# Fitting a minibinder to CchlT

The target is CchlT, from Actinomycetes: MLGVMTEVLFSRENGWIPRVIRENGELVLELGAGADANRDPRRFTLPISEAHLAVIRSDLVRHLLLWSAILPLCAAAGIRGPLDERAAVALLDPILLGAPAEVESFFQDIRWDVRRLVAQGADVELLGRGRLFAALGSATERADWSLVREYDANRGRAR

The starting binder has 65 residues: SLDNEPLSPDVYFALRDVTINVKNGATDKQILSSARFLLEDVGDPKKAMRIAEDFLKFLKKKLGQ

Co-folded model of the target and the binder:
Amino acid sequence: MLGVMTEVLFSRENGWIPRVIRENGELVLELGAGADANRDPRRFTLPISEAHLAVIRSDLVRHLLLWSAILPLCAAAGIRGPLDERAAVALLDPILLGAPAEVESFFQDIRWDVRRLVAQGADVELLGRGRLFAALGSATERADWSLVREYDANRGRAR
Amino acid sequence: SLDNEPLSPDVYFALRDVTINVKNGATDKQILSSARFLLEDVGDPKKAMRIAEDFLKFLKKKLGQ
């Protein structure tokens, strides 16, 4: 009777940002990161709650902050190791549900991928000063990959 | 150029950063400094930065800047 059921509940236009799926009835945050033995991104998942999904849907800044905090854990897993799921799950409440000042304080105590946030348009000087929400306030629009894809398609056509 | 090696995800993100900074009116120095920061740990940072510089030229031509 039971089969594997996977339903995408939320995704952003930029497909590298973690998405939320329902897999066999469970809410799961899913992302591609790192590299496997074939140099393809590895698939990582961690369980989340409905309260977490609600924040992810409504708050791009917290979604990006969470992503940046999960990425070092994915890197630590290497080519074949498992995600430290306990460490990843421990990020959810402080980042998604904490007050902004508490989130900024929490980031002083964890590793996070500053380069990924700058790639989403974060102000690097504000990030360096720990002003995470300010750093991401003006960089919330995104995911227009069309110019990058056009360049990639054409970059072998130099005279 | 005959360089048809696929762009890695890290390079794709750096080119998107260049796009955002161009559209936000950043200077070339700011744009390339940000790209360099994003690309310093890739497998061949010098090649990646050449791509970012070439992309900046492409954007300026495409956007009339």

The site spans target residues V114 to E125 and S138 to R159, a mostly helical surface mixing hydrophobic and charged side chains. In what follows, residues numbered above 100 are the target's and the rest are the binder's. All structures and binding outcomes here come from computation, not experiment.

## The binder's helices and a connecting loop

The starting binder, our current lead, has no reliable pose, so its contacts are unknown. What does I20F+L59E, in helices 1 and 3, do for it? The design is predicted to bind more weakly. It also lacks a reliable pose, so contacts cannot explain the result.

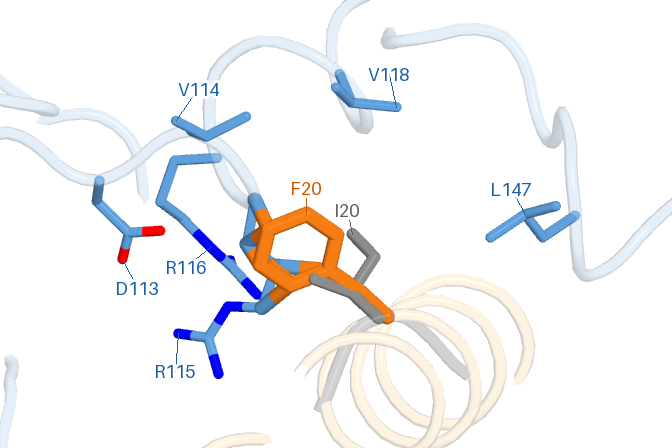
I20F near target V114, R115 and V118, with the old binder laid onto the new pose; in close-ups the old side chain is gray, the new one orange and target residues blue. Here and below, any dashes link polar atoms that lie close in one sampled model; the text follows the consensus of the predictions, so the two can differ.

What about A26K, in the loop after helix 1? This design is predicted to bind far more tightly and becomes the current lead. A defined pose emerges, with K26 forming a salt bridge to D123. That charge pair, impossible for alanine, probably helps fix the binder's orientation.

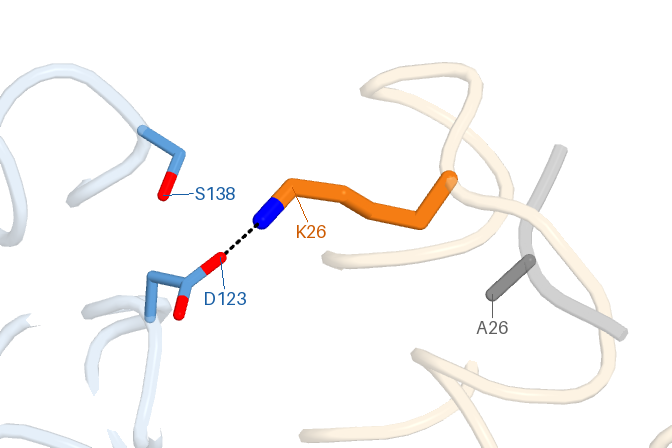
A26K with target D123 and S138.

S34 in helix 2 grazes V118 and V124, and L63 in helix 3 grazes L147. How does S34F+L63N fare? It is predicted to bind far more weakly, and the pose becomes uncertain. Phenylalanine may crowd a tight spot, though L63N could also be responsible.

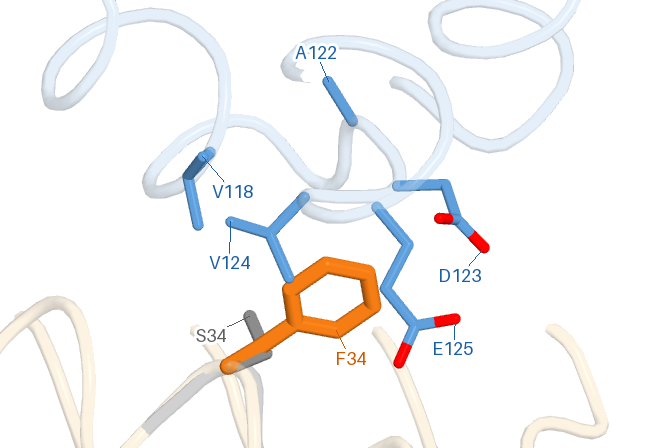
S34F near target V118, V124 and E125, with the variant laid onto the earlier pose.

## Across the target's helical face

L7, in the N-terminal loop, rests on D152 and R155, while D17 in helix 1 brushes V118, A119 and G121. What follows from L7F+D17E? Predicted binding is much weaker. F7 also reaches Y151 and E17 packs against A119, so the contacts offer no clear cause.

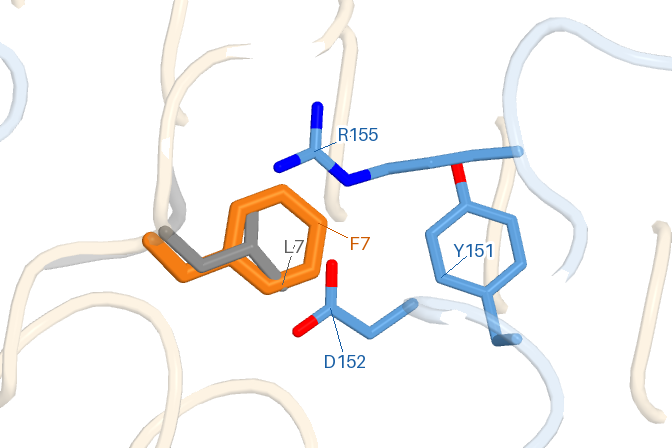
L7F with target Y151, D152 and R155, the old binder laid onto the new pose.

L38 in helix 2 lies against R115, V118 and A119. With an arginine so close, how does L38E do? It is predicted to bind far more weakly, with no dependable pose. Burying a carboxylate against valine and alanine likely costs more than pairing with R115 could repay.

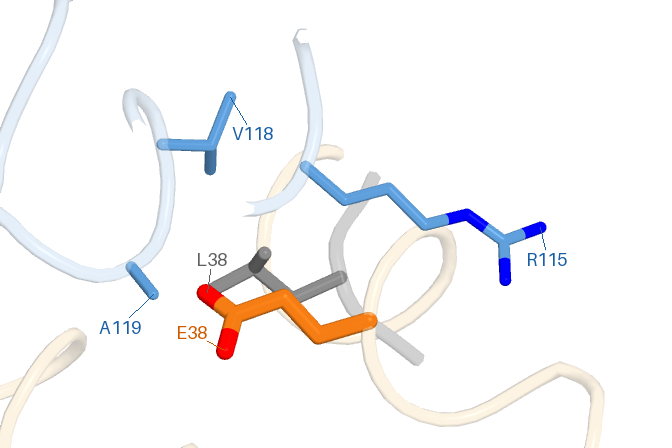
L38E with target R115, V118 and A119.

R16 hydrogen-bonds to Q120 and the backbones of A119 and R142, and leans on W145. F37 covers V114, R115, V118 and V124, with a backbone hydrogen bond to R115. What does R16Y+F37M do? The design is expected to bind much more weakly. Y16 packs on A119, D144 and W145 without those hydrogen bonds, and M37 keeps only V124. Either loss could outweigh a new salt bridge from D10 to R115.

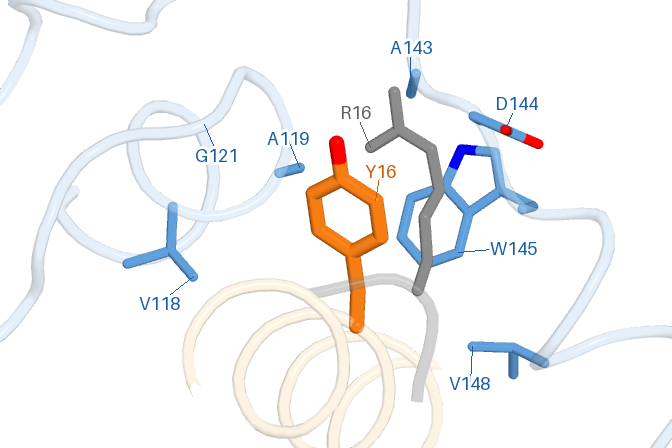
R16Y with target A119, D144 and W145.

N4 skims R155, and I20 sits on Q120 and T140. Where does N4D+I20M lead? It is predicted to bind more weakly. D4 still only skims R155, while M20 merely brushes G121 and K62 leaves E150. The lost isoleucine packing is a plausible cause, though it is not tested alone.

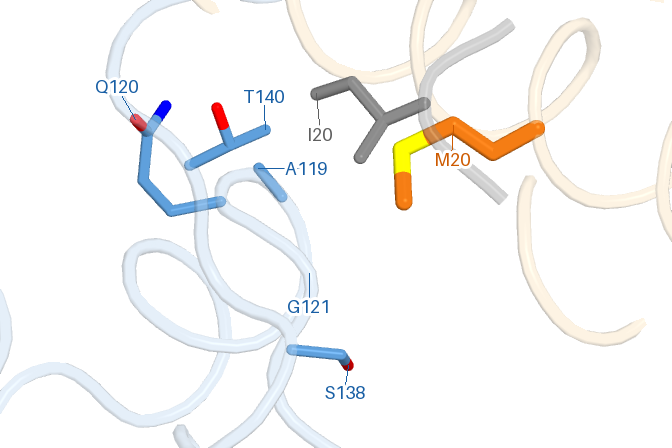
I20M with target Q120, G121 and T140.

E40 forms a salt bridge with R115, and D54 packs against and hydrogen-bonds to Y151. How about E40P+D54K? Modelled binding is far weaker. P40 touches R115 without a charge to pair with it, and K54 hardly meets Y151. Both lost polar interactions may matter, and proline may also distort helix 2.

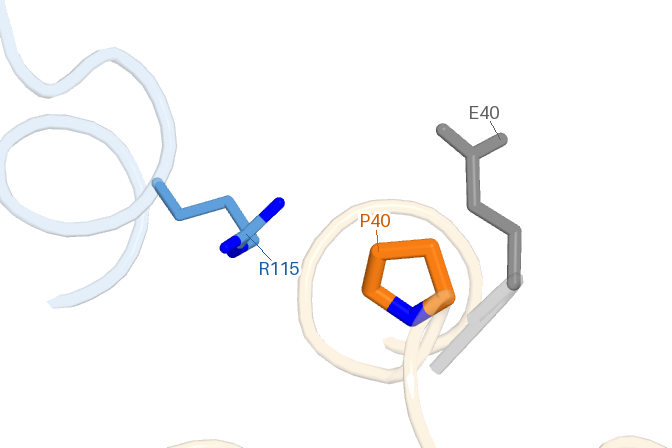
E40P with target R115.

L59 packs against L147. What happens with L59Y? It is predicted to bind far more weakly. Y59 keeps L147 and hydrogen-bonds to D144, but F55 loses L147, K62 loses E150, and R16 loses its bond to R142. The larger, more polar side chain seems to unsettle its neighbors.

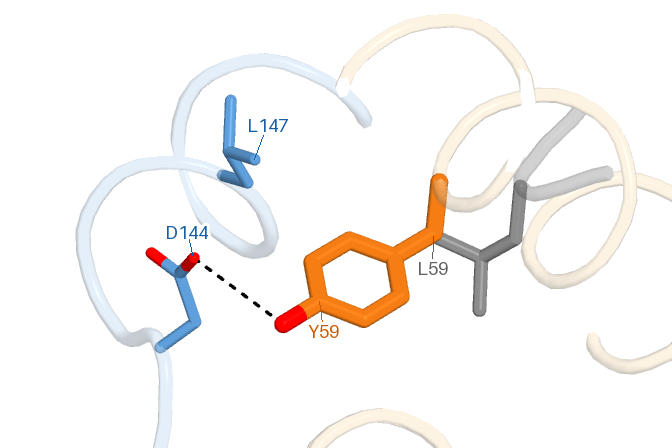
L59Y with target D144 and L147.

## The N-terminal loop and the middle of the interface

L2 and N4 each make only glancing contact with R155. What comes of L2Y+N4D? The design is predicted to bind more tightly and becomes the current lead. Both new residues still only graze R155, so contacts do not explain the gain. Aspartate might attract the arginine from a distance, but N4D also appears in the unsuccessful pairing with I20M, and neither change is isolated.

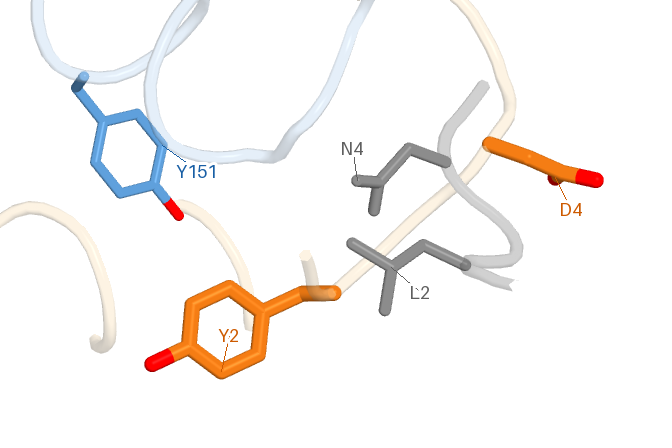
L2Y+N4D near target Y151, with the old binder laid onto the new pose.

F13 in helix 1 packs on W145, and S33 in helix 2 has no lasting target contact. How does F13V+S33K turn out? It is predicted to bind far more tightly, and both changes are carried forward in the current lead. K33 packs against E125 and forms a salt bridge with it, while V13 lightly touches A119 and W145. The charge pair is an appealing explanation, although the smaller valine may also relieve crowding.

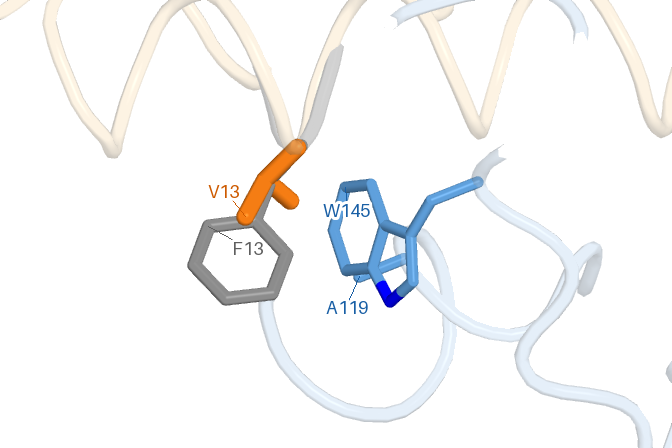
F13V with target A119 and W145.

Loop residue S8 makes no steady contact with the target. Does S8T matter? Predicted binding is about the same, and the change is not kept. R16 picks up a bond to the R142 backbone, but T8 itself stays off the target, which likely explains the tolerance.

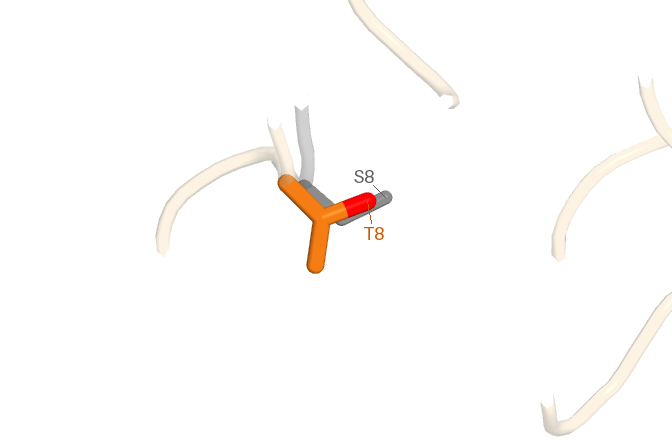
S8T, with no target residue close enough to draw.

## Aromatic and polar positions around the site

N24 hydrogen-bonds to the S138 backbone, and F58 lies on E150 and Y151. What is the effect of N24G+F58W? The design is predicted to bind more weakly. W58 keeps both partners, but G24 makes no steady contact and F55 slips off L147. The missing hydrogen bond may contribute, as may tryptophan's bulk.

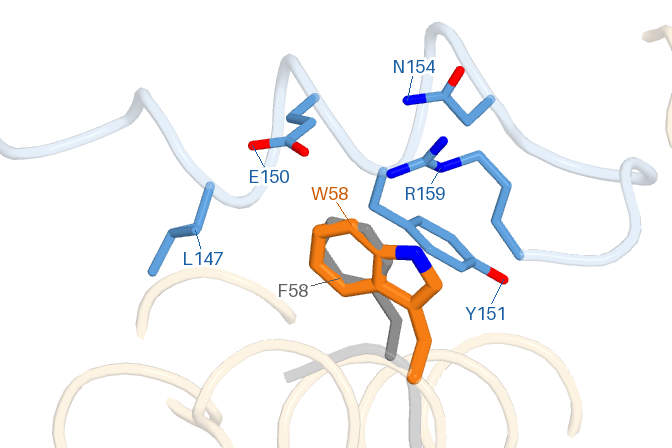
F58W with target L147, E150 and Y151.

L15 packs on V148 and Y151, while F37 spans V114, R115, V118 and V124. What does L15F+F37W bring? Computed binding is far weaker. F15 keeps its partners, but W37 holds only V114 and V124, R16 loses Q120, and I20 loses Q120 and T140. The bigger rings may push helix 1 out of position.

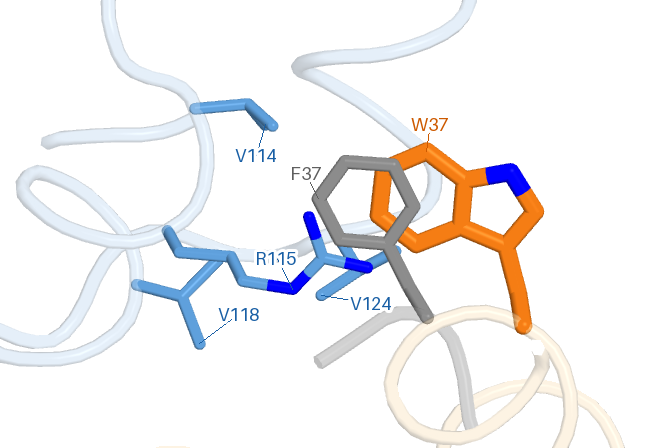
F37W with target V114, R115, V118 and V124.

S34 lightly touches V118 and V124, and F55 packs on L147, V148 and Y151. And S34Y+F55Y? It is predicted to bind much more weakly. Y55 keeps the same partners and Y34 packs on V124 and E125, yet R16 and I20 again lose Q120. Together with S34F, this suggests little room for a ring at 34, though both designs carry a second change.

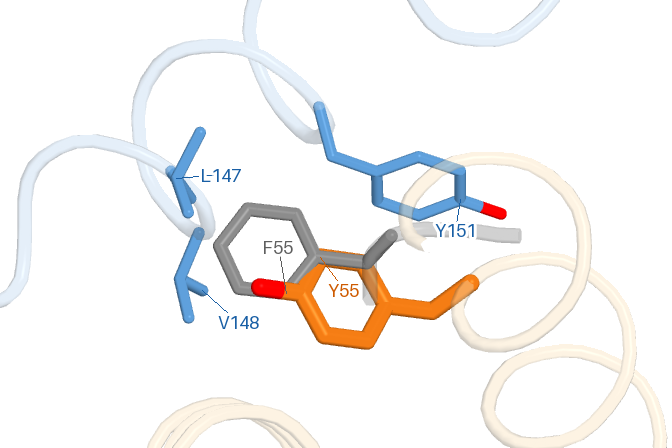
F55Y with target L147, V148 and Y151.

Y12 packs on W145, V148 and D152 and hydrogen-bonds to D152. How does Y12R compare? It is predicted to bind about as tightly, so the current lead stands. R12 keeps V148, gives up W145 and forms a salt bridge with D152. The charge pair apparently offsets the lost aromatic packing.

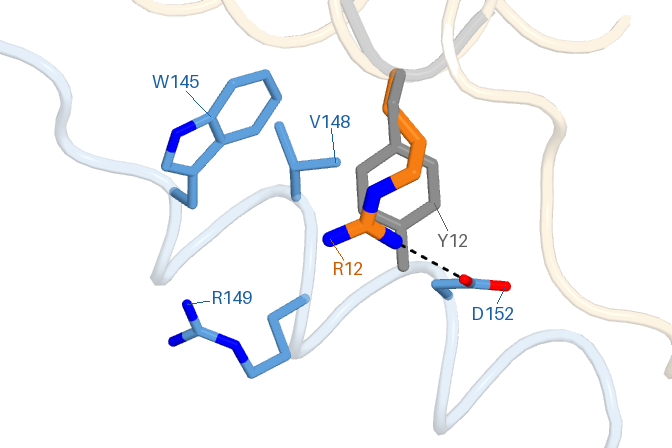
Y12R with target W145, V148 and D152.

R16 bonds to Q120 and the A119 backbone and rests on W145, whereas Q30 has no steady partner. What results from R16W+Q30R? The design is expected to bind far more weakly. The pose shifts, neither new residue holds on to the target, and E5, Y12 and I20 lose contacts. As with R16Y, a ring seems unable to replace arginine's hydrogen bonds, though neither change is tested alone.

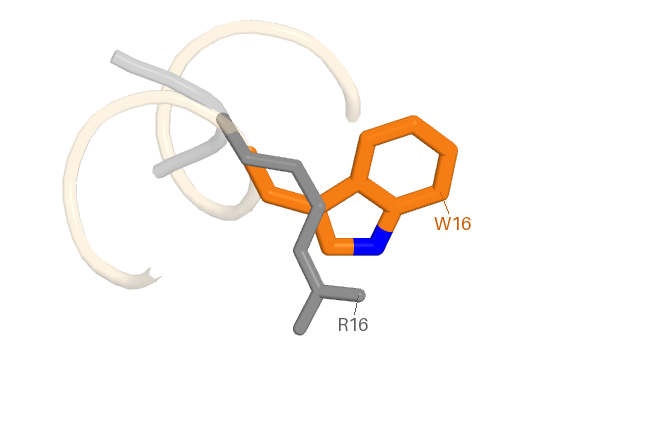
R16W, with the old binder laid onto the new pose and no target residue close enough to draw.

N24 makes its hydrogen bond to the S138 backbone from helix 1. What does N24H do? It is predicted to bind far more weakly. H24 finds no steady contact, I20 trades Q120 for G121, and E40 loses its salt bridge to R115. Since glycine also loses the S138 bond, asparagine's amide probably supplies the needed reach and geometry.

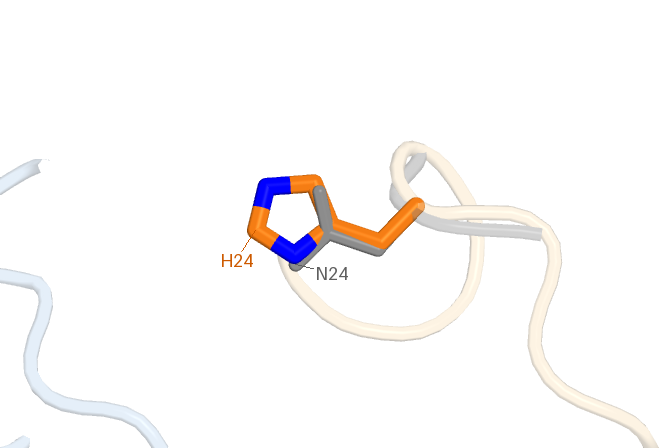
N24H, with the old binder laid onto the new pose and no target residue close enough to draw.

In the current lead, L7 touches Y151, D152 and R155. How does L7Y perform? Predicted binding is far weaker. Y7 gains a hydrogen bond to R155 but leaves D152, while Y12 loses W145 and both R16 and I20 lose Q120. With the L7F design in mind, an aromatic ring here probably disturbs the seating of helix 1.

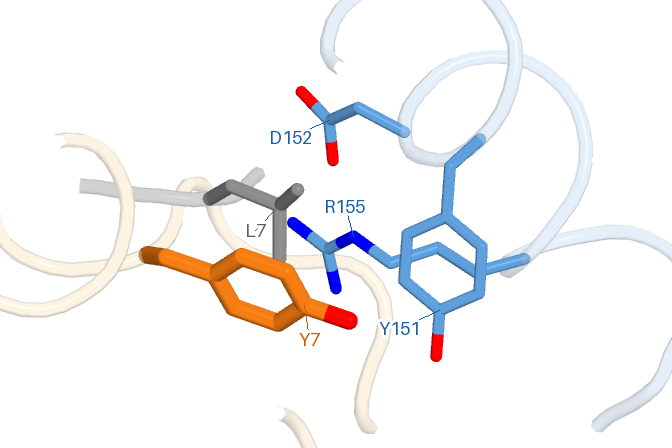
L7Y with target Y151, D152 and R155.

## What CchlT wants from a binder

The best design carries L2Y+N4D+F13V+A26K+S33K. It has a confidently modelled interface and is predicted to bind far more tightly than the start.

Its sequence is: SYDDEPLSPDVYVALRDVTINVKNGKTDKQILKSARFLLEDVGDPKKAMRIAEDFLKFLKKKLGQ

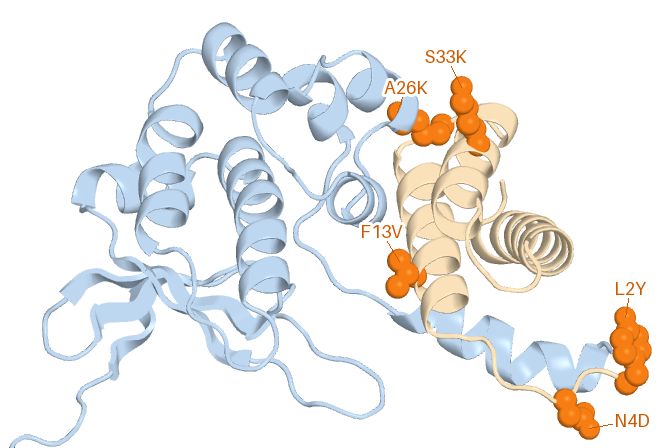
The final complex, with the target pale blue, the binder pale orange and side chains that differ from the start as orange spheres.

The predictions favor complementary charges around a hydrophobic center. Lysine at 26, facing D123, has the clearest support, and lysine at 33, facing E125, arrives with another large predicted gain. In the final model, E40 and D41 pair with R115, and K62 with E150.

They also favor keeping the hydrogen bonds of R16 to Q120 and A119, N24 to S138, and D54 to Y151. Position 12 can meet D152 with either tyrosine or arginine.

The modelled packing calls for hydrophobic side chains of closely matched size: F37 and L38 over V118 and R115, I20 on Q120 and T140, and L7, L15, F55, F58 and L59 along the helix bearing L147, V148 and Y151.

The predictions disfavor a charge at 38, tyrosine at 7 or 59, histidine at 24 and, less certainly, rings at 16 or 34 and substitutes for F37. On this surface, a larger side chain that adds one contact often costs several elsewhere.